# A nanobody against an Hsp90 activator homologue-like domain

The target is an Actinomycetota protein containing an activator of Hsp90 ATPase homologue 1/2-like C-terminal domain; the sequence may cover only that domain.

Target sequence: MTTPTGEIIRTGQGAALRFEREYAFPPDEVWSALTTPERAGRWLGELSVTGDTARLVLGDTPDEIAELRVVACDRPYRIEVLWTFPGAAPTHLLVTLAPAAADRTALVLVHTFPALEPAHLPGYGCGWQHYLDALGAHLAGAPLPDWADYYPALLEPWRALVPSGG

Starting nanobody: QVQLQESGGGLVQAGGSLRLSCAASGRTDRIRIMGWFRQAPGKEREFVAAVDVKTGSTYNADSVKGRFTISRDNAKNTVSLQMNSLKPEDTAVYYCAAFFIGMGSPDDNDYWGQGTQVTVSS

The site includes a hydrophobic pocket lined by target L58, F85, Y124, G127, W128 and Y131. Nearby lie an acidic rim (D60, D63, E64) and a largely helical stretch from D146 to A153.

All structures and effects on binding here are a model's predictions, presumably reasonable but unmeasured. Numbering is sequential along each chain, rather than following an antibody scheme. Each trial makes replacements in the nanobody and is compared with the reference, the best design so far.

## CDR3 and the neighbouring loops

Trial 1 combines K54L in CDR2 with I101L and D107N in CDR3. K54 has no steady partner, I101 rests against target T61, W147 and Y151, and D107 grazes target H120. Per the model, binding moves downward relative to the reference. No reliable pose emerges, so contacts cannot explain the decline.

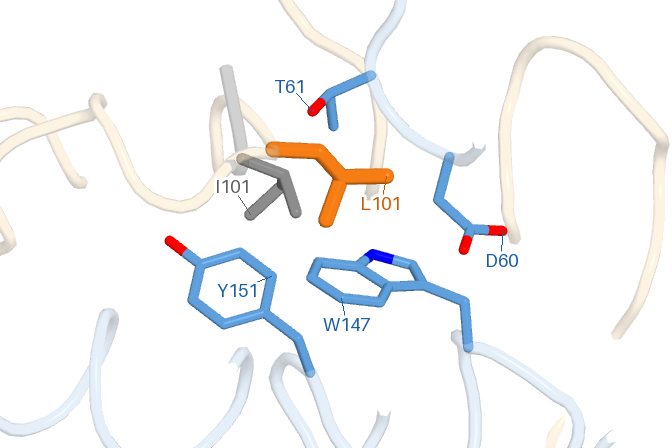
I101L near target T61, W147 and Y151, with the old side chain gray, the new one orange and target residues blue. These views use one predicted model apiece and draw its polar contacts as dashes; the text goes by what most predictions agree on, which may be fewer bonds.

Trial 2 pairs K54G with S105Q, whose original CDR3 serine just brushes target Y124. Introduce these and the prediction is a decline in binding. The nanobody's placement is uncertain, and neither residue had a substantial contact to lose, leaving the cause open.

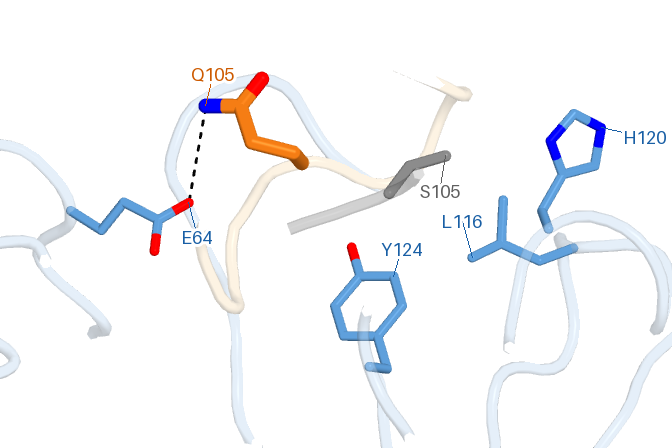
S105Q near target E64, H120 and Y124.

Trial 3 makes F99A, S105R and D107I, all in CDR3. Of the old residues, only F99 is firmly engaged, against target Y151 and P152. From what the model says, the set likely diminishes binding. There is no dependable pose, although losing the ring's nonpolar surface is a plausible cost.

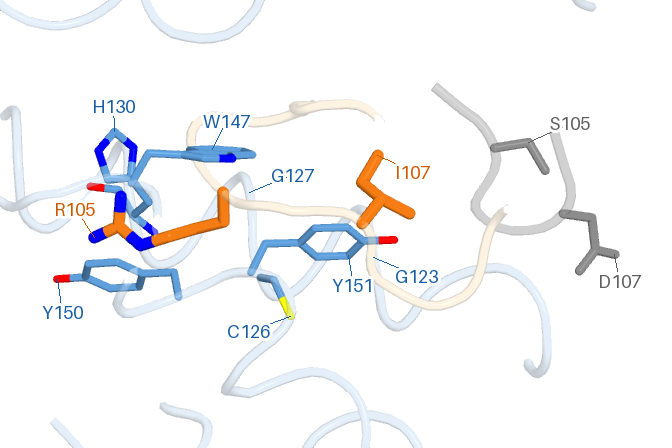
S105R and D107I laid onto the reference pose, near target H130, W147 and Y151.

Trial 4 brings M103E, P106N and D107A. M103 sits in the pocket and hydrogen-bonds through its backbone to target Y124, which P106 also leans on. Predicted binding moves downward, with no trustworthy pose. Burying a carboxylate among hydrocarbons is generally expensive, which may contribute.

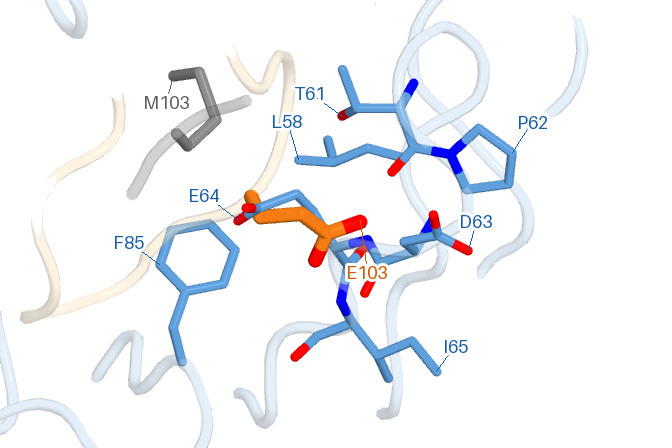
M103E laid onto the reference pose, near target L58, E64 and F85.

Trial 5 tries D52N in CDR2 with D107E and N109D in CDR3. D52 has no steady partner, while D107 and N109 skim target H120 and Y151, respectively. Make these replacements and you get a predicted decline in binding. The model cannot settle on a pose, and the old contacts offer no explanation.

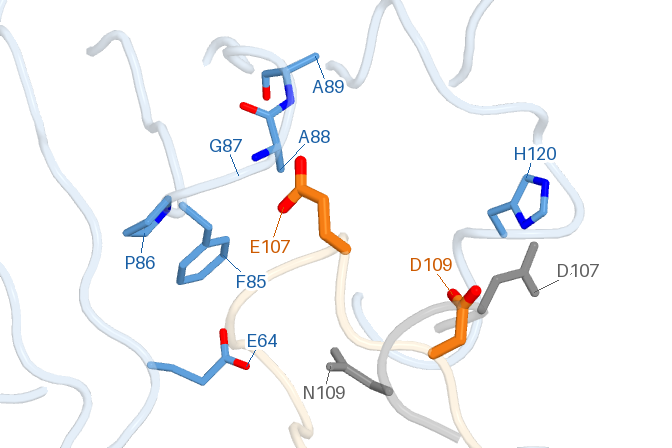
D107E and N109D laid onto the reference pose, near target E64, F85 and H120.

Trial 6 joins R32F in CDR1 and Y59Q in CDR2 with I101L. R32 grazes target D60 and T61, Y59 grazes A148 and D149, and I101 lies against T61, W147 and Y151. The model says this likely diminishes binding, so the starting design remains the reference. The pose is unresolved; removing a positive charge beside the acidic rim is one possible reason.

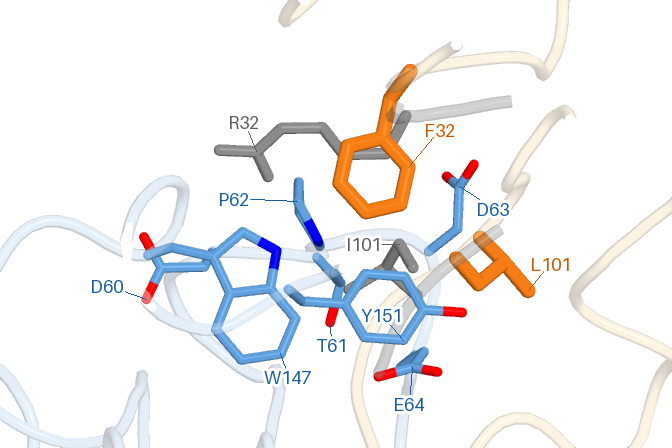
I101L and R32F near target D60, D63, W147 and Y151.

## The pocket around Y124 and W128

Trial 7 reworks CDR3 with I101P, M103F and S105M. I101 contacts target T61, W147 and Y151, M103 occupies the pocket, and S105 brushes Y124. Per the model, binding moves upward, and this becomes the reference.

P101 retains target W147 and Y151. F103 adds packing against W83 and Y124 and a backbone hydrogen bond to E64, while M105 lies against E64, F85 and Y124. Nanobody G104 and P106 lose their contacts with Y124, and I33 leaves P152. Fuller hydrophobic coverage and a proline-stiffened loop may outweigh those losses, though the contributions cannot be separated.

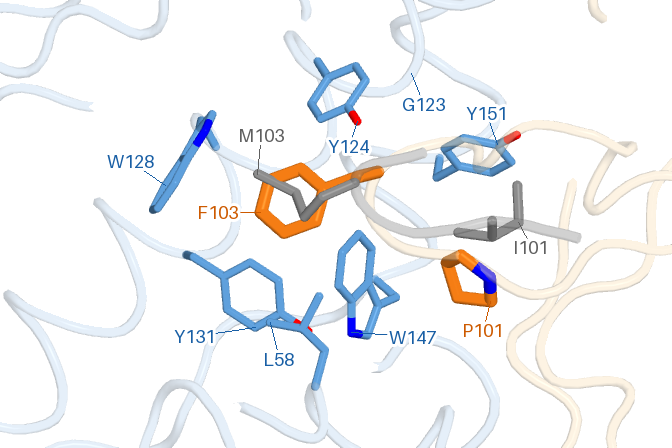
M103F and I101P near target L58, Y124, W128 and W147.

Trial 8 makes F103A, M105R and P106Q. F103 fills the pocket, M105 covers target E64, F85 and Y124, and P106 now rests on H120. Introduce these and the expected result is a decline in binding. No convincing pose remains. Alanine probably leaves the pocket underfilled, while the other replacements make its edge more polar.

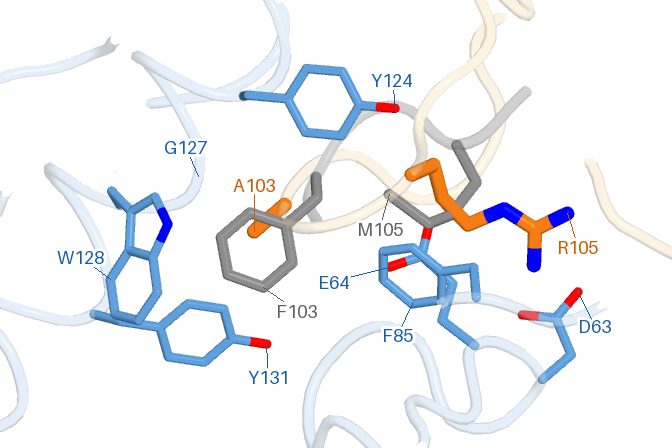
F103A and M105R near target F85, Y124, W128 and Y131.

## The acidic rim, D146 and the pocket

Trial 9 combines D52N with F100R and G102R in CDR3. D52 grazes target W147 and A148, F100 has no steady partner, and G102 makes only glancing contacts, including E64 and Y151. From what the model says, these likely enhance binding greatly, and all are carried forward.

R100 forms a salt bridge with target D63, while R102 only brushes the rim. N52 packs against and hydrogen-bonds to target D146, and nanobody T55 takes over S57's hydrogen bond to that residue. Better charge matching is the likely reason: arginines approach acids, and an amide replaces a carboxylate near D146. D52N also appeared in trial 5, so it does not guarantee a gain.

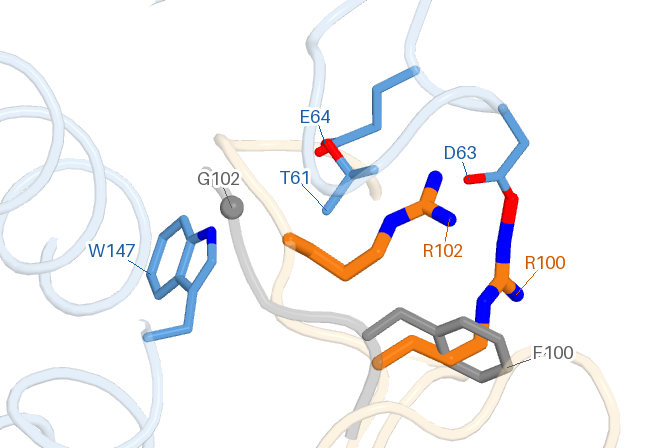
G102R and F100R near target T61, D63 and E64.

Trial 10 tries F103Y and D107E. F103 spans the pocket, while D107 just reaches target A119. Modelled binding moves sharply downward. The pose shifts, Y103 packs only against target L58 and Y131, E107 has no steady partner, and nanobody N52 loses D146. The pocket may have neither room nor a polar partner for the added hydroxyl.

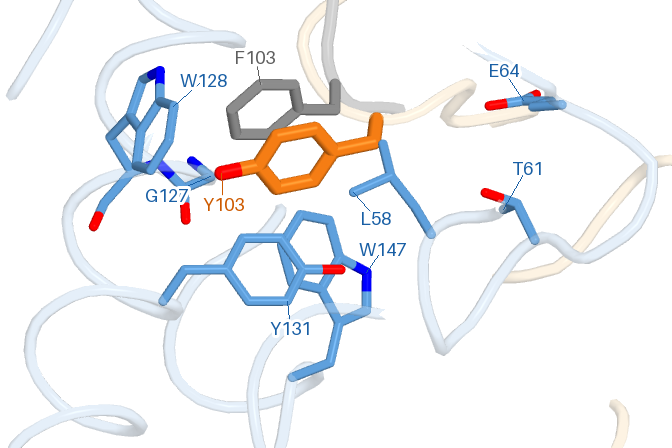
F103Y near target L58, W128 and Y131.

Trial 11 makes P101L, R102M and G104I. P101 rests on target W147 and Y151, while R102 and G104 touch E64 and other residues only lightly. Introduce these and you get essentially no shift in predicted binding, so the reference stays. L101 and M102 make only light contacts and nanobody M105 stops packing against target E64, but I104's backbone hydrogen-bonds to it. Gains and losses may cancel, and arginine at 102 appears dispensable here.

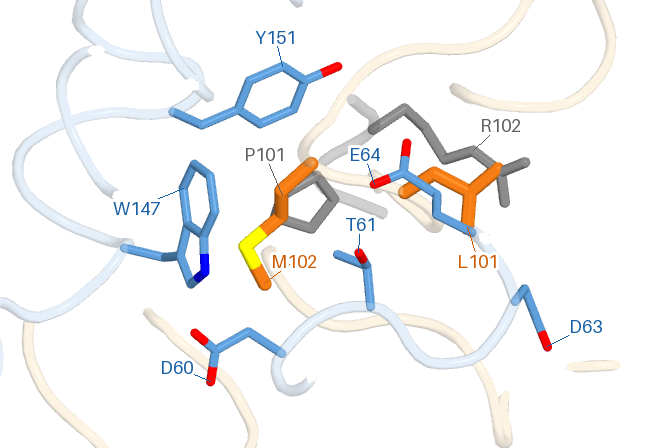
R102M and P101L near target D63, E64, W147 and Y151.

## CDR2 and CDR3 along the helices

Trial 12 combines N52P, Y59F and F103Y. N52 hydrogen-bonds to target D146, and F103 fills the pocket. Y59 now lies on target D149 and A153 and hydrogen-bonds to the backbone of T2. According to the model, the set likely diminishes binding greatly.

The pose shifts, and Y103 packs only against target L58. P52 and F59 lack the groups that made those hydrogen bonds, and nanobody T55 also loses D146. The poorly seated tyrosine echoes trial 10, but the lost bonds could matter too.

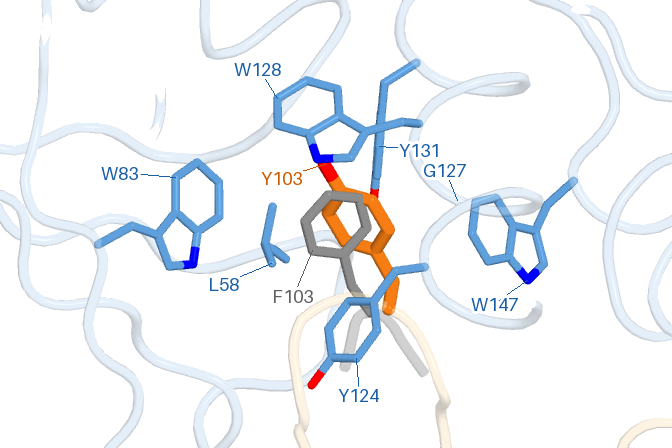
F103Y near target L58, W83, Y124 and W128.

Trial 13 pairs Y59R with P106L. Y59 contacts target T2, D149 and A153, while P106 grazes H120. Per the model, binding moves far downward. R59 gains a salt bridge to D149 but gives up T2 and A153, and L106 packs against H120. Nanobody I33 also loses target W147. The new contacts seemingly cannot repay the lost ones, or the loop may miss proline's rigidity.

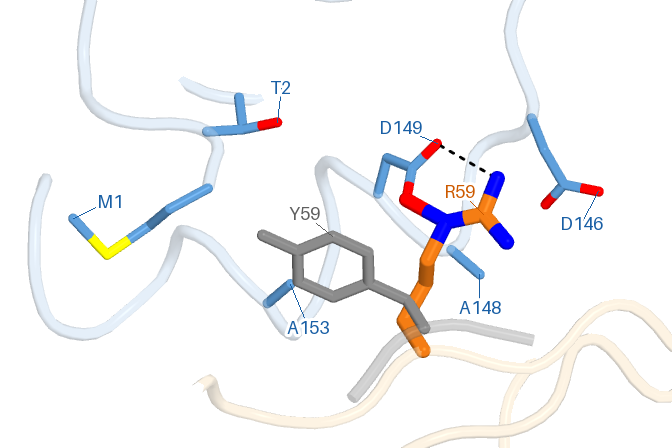
Y59R near target T2, A148, D149 and A153.

Trial 14 makes S57G in CDR2 and F103I. S57 rests against target D146, and F103 occupies the pocket. Introduce the pair and you get a predicted improvement in binding, making this the reference.

G57 only skims target D146 and A148. I103 gives up W83 but keeps the other pocket contacts and the backbone bond to E64, and makes a backbone-to-backbone bond with Y124. A compact, branched side chain may let the loop seat better, although G57 could also contribute.

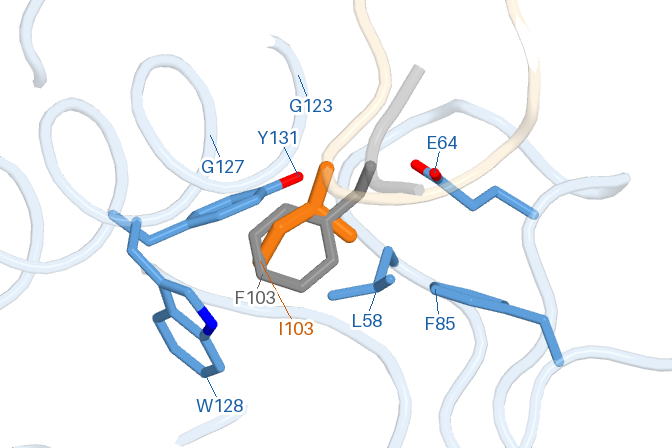
F103I near target L58, F85, W128 and Y131.

Trial 15 combines Y59R and R100G. Y59 still contacts target T2, D149 and A153, and R100 pairs with D63. From what the model says, this likely diminishes binding greatly. R59 again bridges to D149, but G100 merely grazes Y151, the pose shifts, and nanobody R32 loses its salt bridge to target D60. Detachment from the acidic rim probably compounds the loss of the tyrosine.

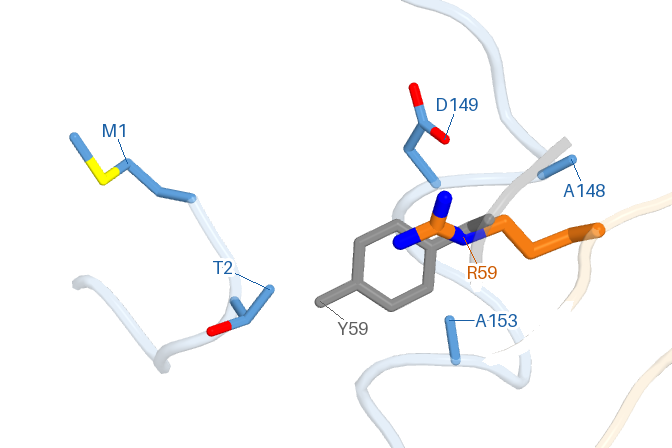
Y59R near target T2, A148 and D149.

Trial 16 brings F99W, I103Y and D107N. F99 lies against target Y151 and P152, I103 sits in the pocket, and D107 has no steady partner. Predicted binding moves steeply downward, and no credible pose is found. Tyrosine at 103 is again a suspect, though the bulkier tryptophan may also interfere.

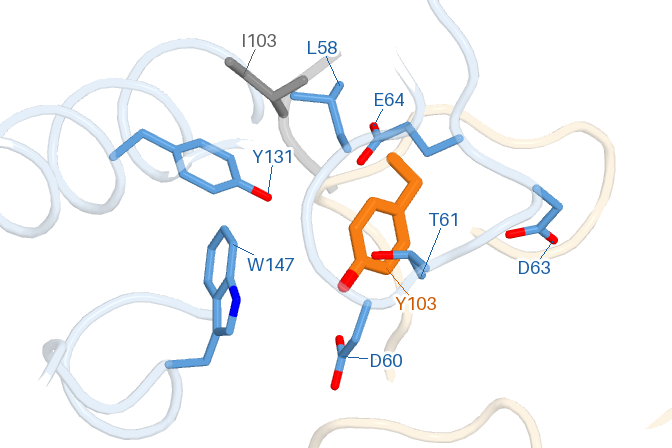
I103Y laid onto the reference pose, near target L58, E64 and Y131.

## The complete interface

The best design comes from trial 14 and carries D52N, S57G, F100R, I101P, G102R, M103I and S105M. It is predicted to bind far better than the start, with a confidently modelled interface.

Final nanobody: QVQLQESGGGLVQAGGSLRLSCAASGRTDRIRIMGWFRQAPGKEREFVAAVNVKTGGTYNADSVKGRFTISRDNAKNTVSLQMNSLKPEDTAVYYCAAFRPRIGMPDDNDYWGQGTQVTVSS

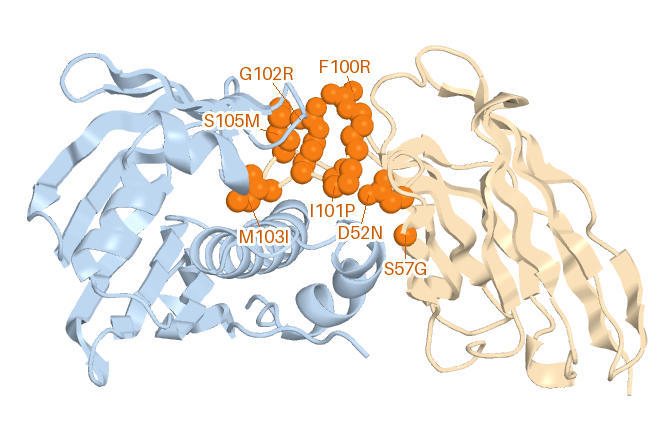
The whole final complex, with the target pale blue, the nanobody pale orange and side chains that differ from the start as orange spheres.

The predictions favor a hydrophobic side chain at nanobody position 103, isoleucine or phenylalanine, with the loop's backbone hydrogen-bonded to target E64 and Y124. Around it, M105 covers target F85, P101 meets W147 and Y151, and F99 meets Y151 and P152. Framework F37 and F47 add further packing on P152.

At the acidic rim they favor positive charge: nanobody R30, R100 and, in the final design, R102 pair with target D63, and R32 pairs with D60. In CDR2 they favor neutral hydrogen-bond donors, N52 and T55, facing target D146, and a tyrosine at 59 that reaches T2, D149 and A153.

Because replacements always came in groups, the cautions are inferences. The predictions argue against tyrosine, glutamate or alanine at 103, against removing R100, and against trading Y59 for arginine, even though that creates a salt bridge.